# Reshaping a minibinder against a PAS domain-containing protein

Our target is a PAS domain-containing protein from Bradyrhizobium.

Target sequence: MQNELHKASVWILGKWLGRIIRYDDRADARTDLAEFGAFEANLAEVTVVDHGADFLISRWGAEIGMLCGGNQRNRRLSELPRPSRGQLRRICVRAMMSRAPAAENAVWAVRGGIWECVMLALPAAGNEDGVSHLLIALLFAPHPLFTDPFQPEDAARAIATPSIDS

Starting minibinder: MKISKFFAKTINALFAFLSQFASPKILKAIYKKFVGLISRVNFDDKDDASKAFKKFLKFIFKKLDEQDED

This is the structural model for those sequences.
Amino acid sequence: MQNELHKASVWILGKWLGRIIRYDDRADARTDLAEFGAFEANLAEVTVVDHGADFLISRWGAEIGMLCGGNQRNRRLSELPRPSRGQLRRICVRAMMSRAPAAENAVWAVRGGIWECVMLALPAAGNEDGVSHLLIALLFAPHPLFTDPFQPEDAARAIATPSIDS
Amino acid sequence: MKISKFFAKTINALFAFLSQFASPKILKAIYKKFVGLISRVNFDDKDDASKAFKKFLKFIFKKLDEQDED
């Protein structure tokens, strides 16, 4: 299960590299997200506002909305409920300040359970003055604490082909 | 050959992320493949560069699948 989140994260980073190549680090390279395929629903976009003190959400992927309190488009990260507010702001600040992708593992309590989450913040290509936009990927899987005693093969099988209890 | 600072930082982030779960043997194989690719890629030909890095991504997944067998 964690391996599947890691593979998805690598895939997204690889697609982001392809966009950097095609668009020469231009900020607008993020506007066509179709090449991310099914993961497009796990993407959010933010614009840096208030001289870097906050982030305005310009896109909130449908999968994120289903798990995390609906569509948050046109809100600021500071307006999100805890703990996602702090976690997302922290990773966006890290990516903005370093001008490099940032990744963090987290555990999220979302509707219907506890989920493992990999958070990726991808700075859009900026100019000499700084990063103005970021792409955020939020990748979720059920947390292993809801399964029987950990068996690596059984846990991986259950996540890849979840059983139907009823 | 000119490689943007943004591209280099993204590659470094990819390897840093891979190091969280890929073995040193797997990381070394992926790094050698990357170095071989970067020496051949013409970044002025955006289509050729994109194809080359798509193959690189497939190589990464092949190596991660090999690791999963054990």

Every structure and every effect on binding here comes from a computer model, not from a measurement.

## The binder's first and third helices

Trial 1 made three substitutions in the binder: phenylalanine 21 to histidine, leucine 57 to aspartate and aspartate 68 to glutamine. Predicted binding went down, and no reliable pose emerged. The original residues had covered the target's His6, Val10 and Gly14 and paired with its Lys7. Putting a charge against Gly14 may have been costly, but we can't separate the three effects.

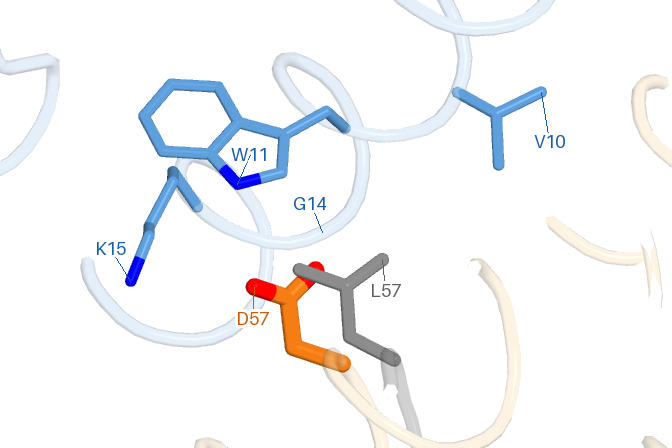
Leucine 57 to aspartate near target Val10, Trp11, Gly14 and Lys15, with the old side chain gray, the new orange and the target blue. In every panel, a dashed line is a polar contact in that particular model; a bond that most other predictions lack is treated as absent in the text.

Trial 2 changed phenylalanine 43 to leucine, aspartate 65 to lysine and aspartate 68 to asparagine. Modelled affinity worsened, again without a trustworthy pose. Phe43 had only grazed the target, but both aspartates had formed salt bridges with its Lys7, so unfavorable charge is one possible explanation.

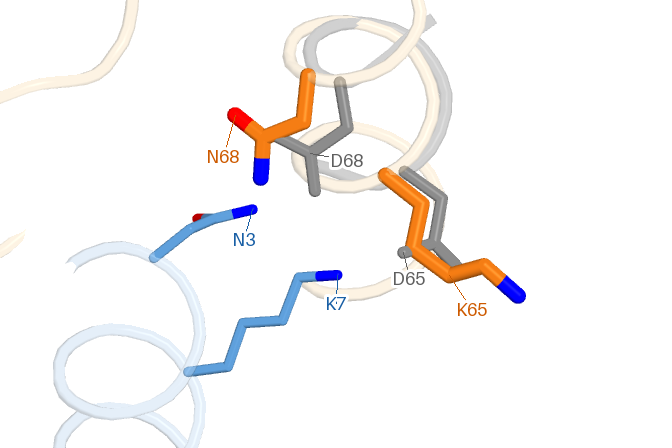
Aspartate 65 to lysine and aspartate 68 to asparagine, overlaid on the earlier pose near target Asn3 and Lys7.

Trial 3 combined serine 4 to lysine, phenylalanine 21 to leucine and lysine 46 to asparagine. The predicted consequence was a loss of binding, with the placement uncertain. Ser4 and Lys46 had engaged the target's Asp25 and Asp24, and Phe21 had rested on its His6 and Val10. Any of the three could have mattered.

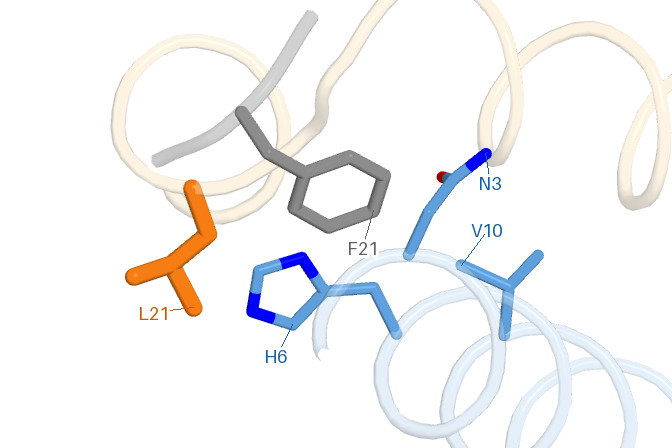
Phenylalanine 21 to leucine, overlaid on the earlier pose near target Asn3, His6 and Val10.

Bearing leucine 18 to phenylalanine, the binder of trial 4 was expected to bind less strongly. Leucine had sat against the target's Val10. Perhaps a rigid ring was too bulky there, though the model offered no dependable pose to check.

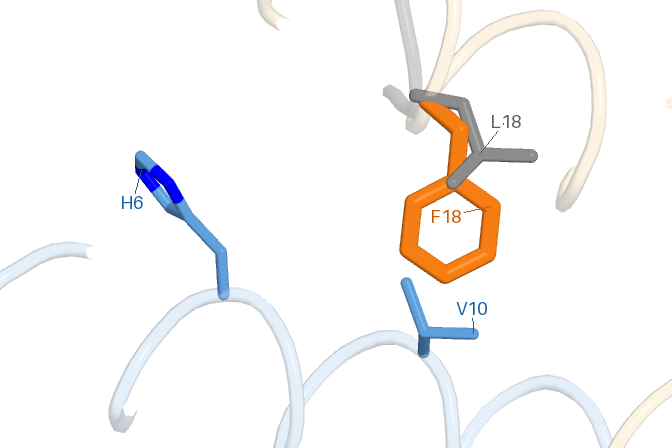
Leucine 18 to phenylalanine, overlaid on the earlier pose near target His6 and Val10.

## Around the target's Val10

With phenylalanine 17 to isoleucine, trial 5, the complex was predicted to be far more stable. Isoleucine kept the contacts with the target's Ser9, Val10 and Ala103, and traded His6 for Leu13. Nearby, the binder's Gln20 gained a hydrogen bond to that histidine, and its Phe21 reached the target's Asn3 and Lys7, although hydrogen bonds from binder residues 4 and 68 disappeared. The smaller side chain probably let the helix settle more snugly. This design replaced the start as the running best.

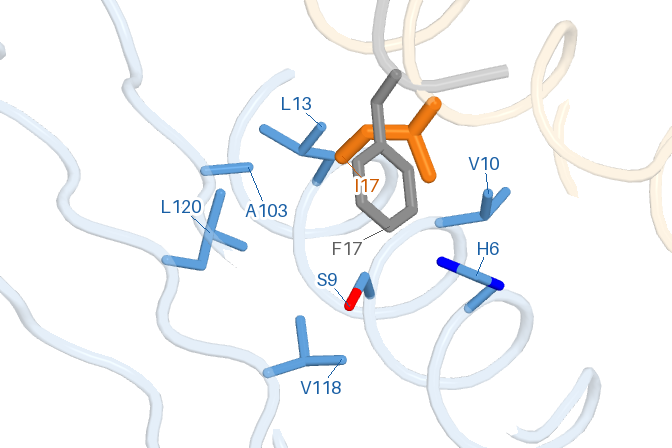
Phenylalanine 17 to isoleucine among target His6, Ser9, Val10, Leu13 and Ala103.

Trial 6 took leucine 14 to serine, and computed binding fell sharply. Leucine had nestled against the target's Val10 and Leu13. The variant had no convincing pose, but a small polar residue would presumably leave that greasy patch poorly covered.

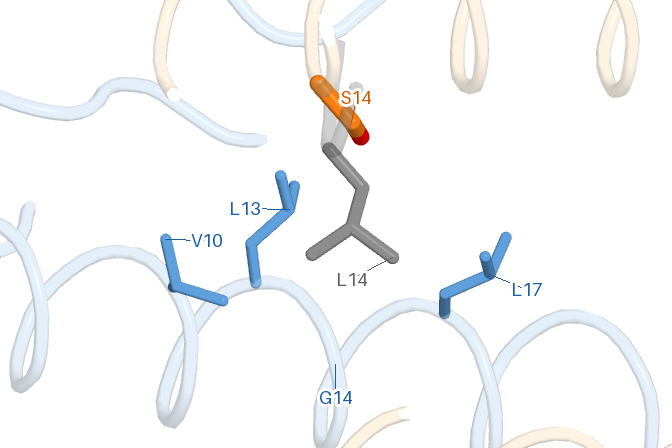
Leucine 14 to serine near target Val10, Leu13, Gly14 and Leu17.

Trial 7 brought alanine 8 to isoleucine, phenylalanine 21 to tyrosine and asparagine 42 to aspartate. Predicted affinity declined. Positions 8 and 42 had no lasting target contact before or after. Tyr21 kept the target's Asn3, His6 and Lys7 but let go of Val10, while the binder's Lys46 gained a salt bridge to the target's Asp24. This trial alone couldn't assign the blame.

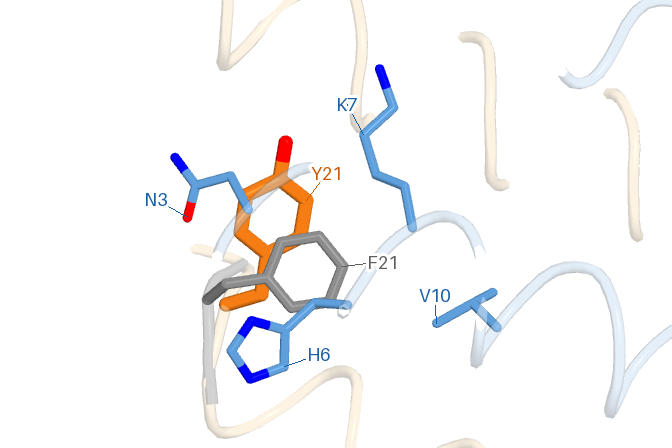
Phenylalanine 21 to tyrosine near target Asn3, His6, Lys7 and Val10.

For leucine 14 to phenylalanine, trial 8, the model predicted a large loss of binding. The ring kept the target's Val10 and Leu13 and added its Gly14 and Leu17, yet the binder's Ile17 slipped off the target's Ser9. So touching more residues was no guarantee of a better fit. Taken with serine, this suggests that position 14 needed a hydrophobic side chain of about leucine's size.

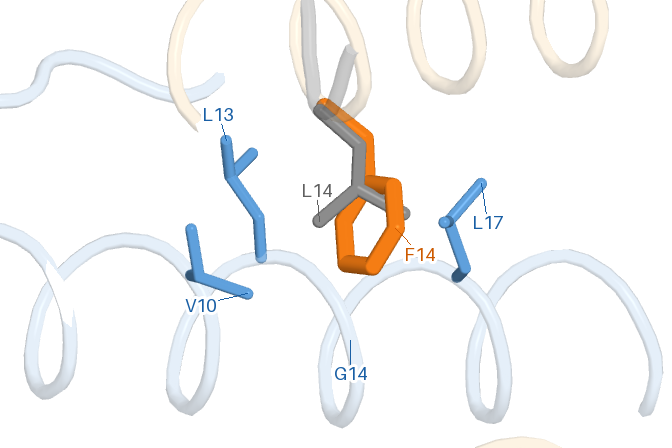
Leucine 14 to phenylalanine near target Val10, Leu13, Gly14 and Leu17.

## Around the target's Ile20 and Ile21

Carrying phenylalanine 6 to tyrosine, phenylalanine 53 to asparagine and phenylalanine 59 to leucine, the binder of trial 9 was expected to bind far less strongly. It could not be placed with confidence. Phe6 had touched the target's Ile20, Asp25 and Pro123, and Phe53 its Ile21, while Phe59 had made no regular contact. No single substitution could be held responsible.

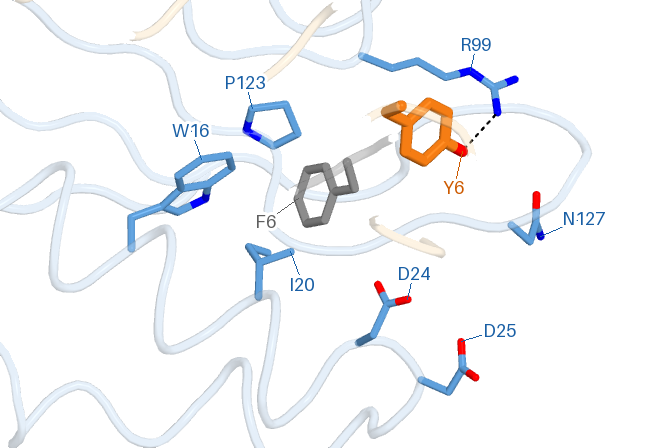
Phenylalanine 6 to tyrosine near target Trp16, Ile20, Asp25 and Pro123.

Given phenylalanine 6 to tyrosine, threonine 10 to isoleucine and tyrosine 31 to glutamate, the complex in trial 10 was computed to be more stable. Tyr6 hydrogen-bonded to the target's Trp16 and the backbone of Pro123, and packed against Ile20, Pro101 and Pro123. Ile10 added the target's Trp16 to threonine's contacts with Leu17, Ile20 and Pro101, a setting that should suit a nonpolar residue. Position 31 stayed out of the interface.

Elsewhere, the binder's Gln20 bonded to the target's Asn105 and its Lys46 paired with Asp24, while its Ile17 lost the target's Leu13. The three substitutions shared the credit, and all went forward in the new running best.

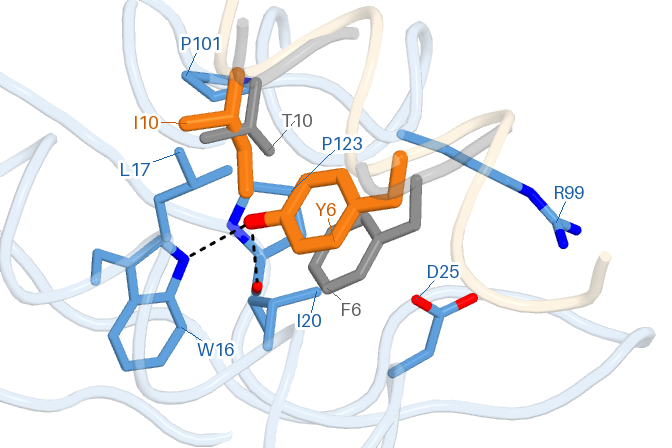
Phenylalanine 6 to tyrosine and threonine 10 to isoleucine near target Trp16, Leu17, Ile20, Pro101 and Pro123.

## The binder's loops and third helix

Trial 11 made phenylalanine 21 to tyrosine on its own, and predicted binding dropped steeply. Once again the ring left the target's Val10. Farther away, the binder's Tyr6 lost the target's Trp16, Ile20 and Pro101 and met Arg99 instead. The extra hydroxyl may have fitted poorly and shifted the whole helix.

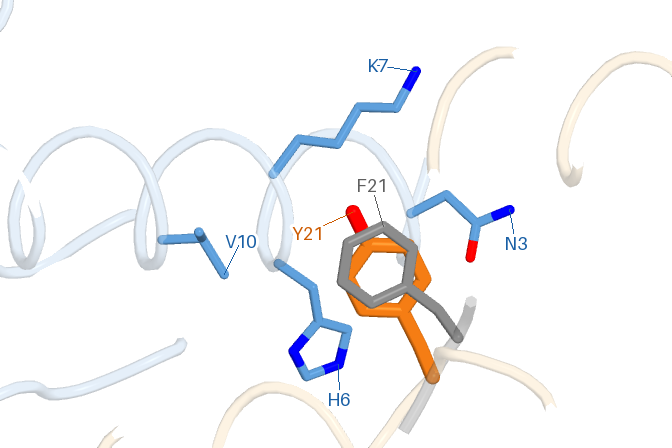
Phenylalanine 21 to tyrosine beside target Asn3, His6, Lys7 and Val10.

In trial 12, lysine 2 to arginine, modelled affinity was essentially maintained. Both side chains are positive, and neither held on to the target. The running best kept its lysine.

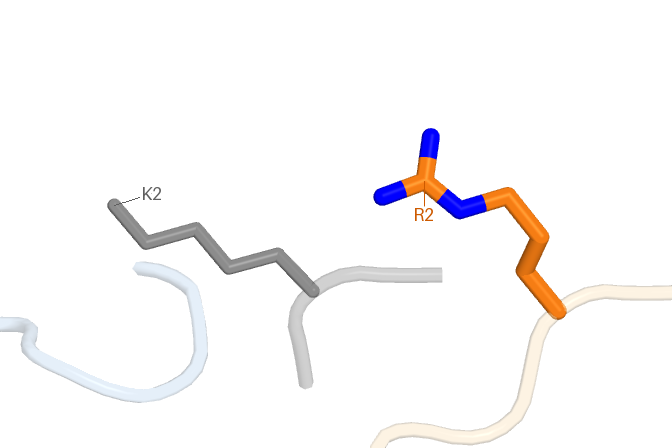
Lysine 2 to arginine, with the old binder overlaid on the new pose and no target residue close enough to draw.

Trial 13 isolated phenylalanine 53 to asparagine, and the prediction was a loss of binding. Asparagine still touched the target's Leu17 and Ile21, and even hydrogen-bonded to the backbone of its Gly14. But the binder's Tyr6 gave up the same contacts as in trial 11. A small amide was probably a poor replacement for a broad ring on this hydrophobic surface.

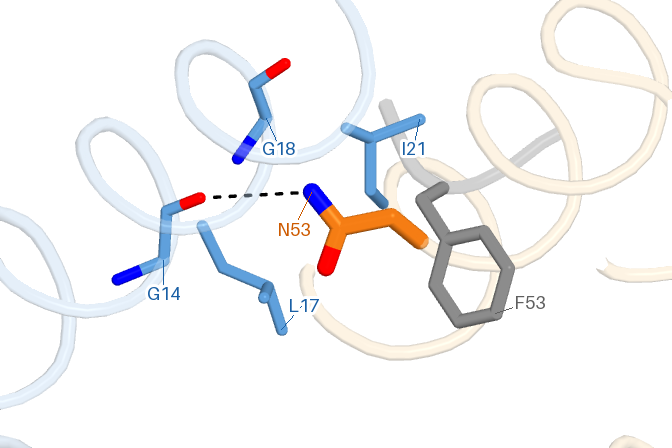
Phenylalanine 53 to asparagine near target Gly14, Leu17, Gly18 and Ile21.

Bearing serine 4 to lysine, phenylalanine 53 to asparagine and aspartate 68 to alanine, the binder of trial 14 was predicted to bind less strongly. Asn53 and Tyr6 behaved as in the previous trial, and position 4 remained free of the target. Ala68 removed a likely repulsion from the target's Glu4, but also the salt bridge to its Lys7. The added substitutions did not rescue Asn53.

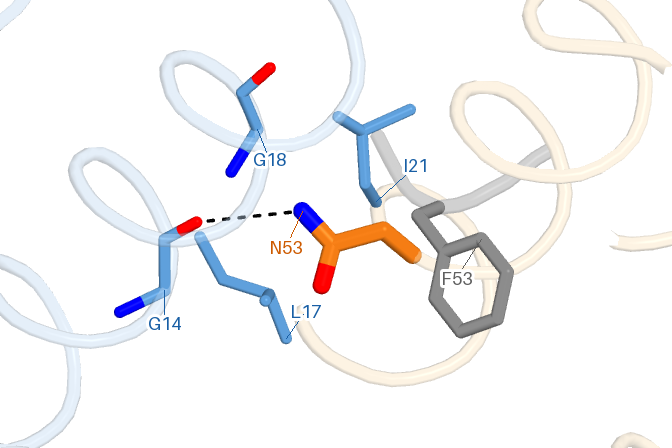
Phenylalanine 53 to asparagine in the triple variant, near target Gly14, Leu17, Gly18 and Ile21.

With asparagine 42 to aspartate alone, trial 15, the complex was expected to be much less stable. Neither residue made a persistent target contact, yet the binder's Ile11 lost the target's Leu17, and its Ser50 lost a hydrogen bond to the target's Arg22. The contacts don't explain how this loop substitution did that.

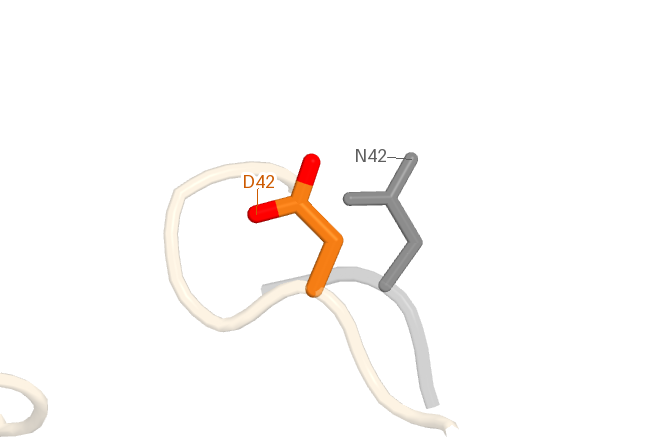
Asparagine 42 to aspartate, with the old binder overlaid on the new pose and no target residue close enough to draw.

Trial 16 changed alanine 49 to valine, and computed binding went far down. Valine pressed on the target's Ile21, which alanine had only brushed. The binder's Met1 moved onto the target's Trp16 and Ile20, while its Tyr6 lost those two and Pro101. The added bulk may have nudged the binder out of position.

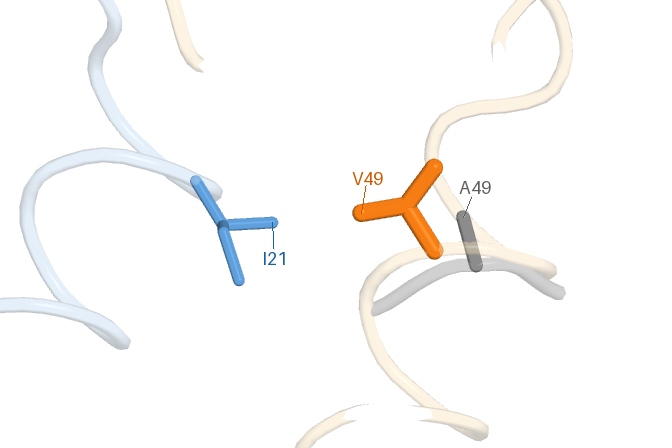
Alanine 49 to valine beside target Ile21, with the old binder overlaid on the new pose.

## What this target wants from a binder

The best design overall came from trial 10, with a confidently modelled interface and far better predicted binding than the start. It carried phenylalanine 17 to isoleucine, phenylalanine 6 to tyrosine, threonine 10 to isoleucine and tyrosine 31 to glutamate.

Final sequence: MKISKYFAKIINALFAILSQFASPKILKAIEKKFVGLISRVNFDDKDDASKAFKKFLKFIFKKLDEQDED

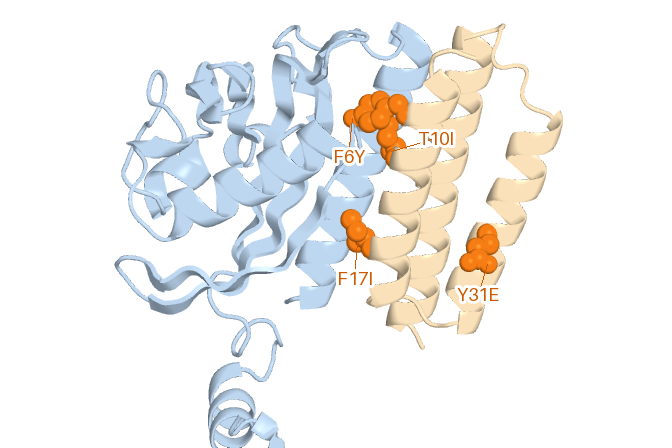
The final complex, with the target pale blue, the binder pale orange and the side chains that differ from the start as orange spheres.

The predictions favored well-fitted hydrophobic side chains along the target's helical face from Val10 to Ile21. On the binder, that meant leucine at 14 and 18, isoleucine at 17, and phenylalanine at 21 and 53, with a small alanine at 49. Tyr6 and Ile10 covered the patch around the target's Trp16, Ile20 and Pro101, though their benefit was seen only in combination.

The binder's Phe7, Ile11, Leu57 and Phe61 completed the modelled core. At the rim, its Gln20, Lys46, Ser50 and Asp68 met the target's His6, Asp24, Arg22 and Lys7, respectively, but none was tested alone.

The predictions argued against extra bulk at binder positions 14, 18 and 49, a return to phenylalanine at 17, small polar residues at 14 and 53, tyrosine at 21 and aspartate at 42. Above all, they favored keeping the whole interface seated, since a new local contact often came at the cost of others farther away.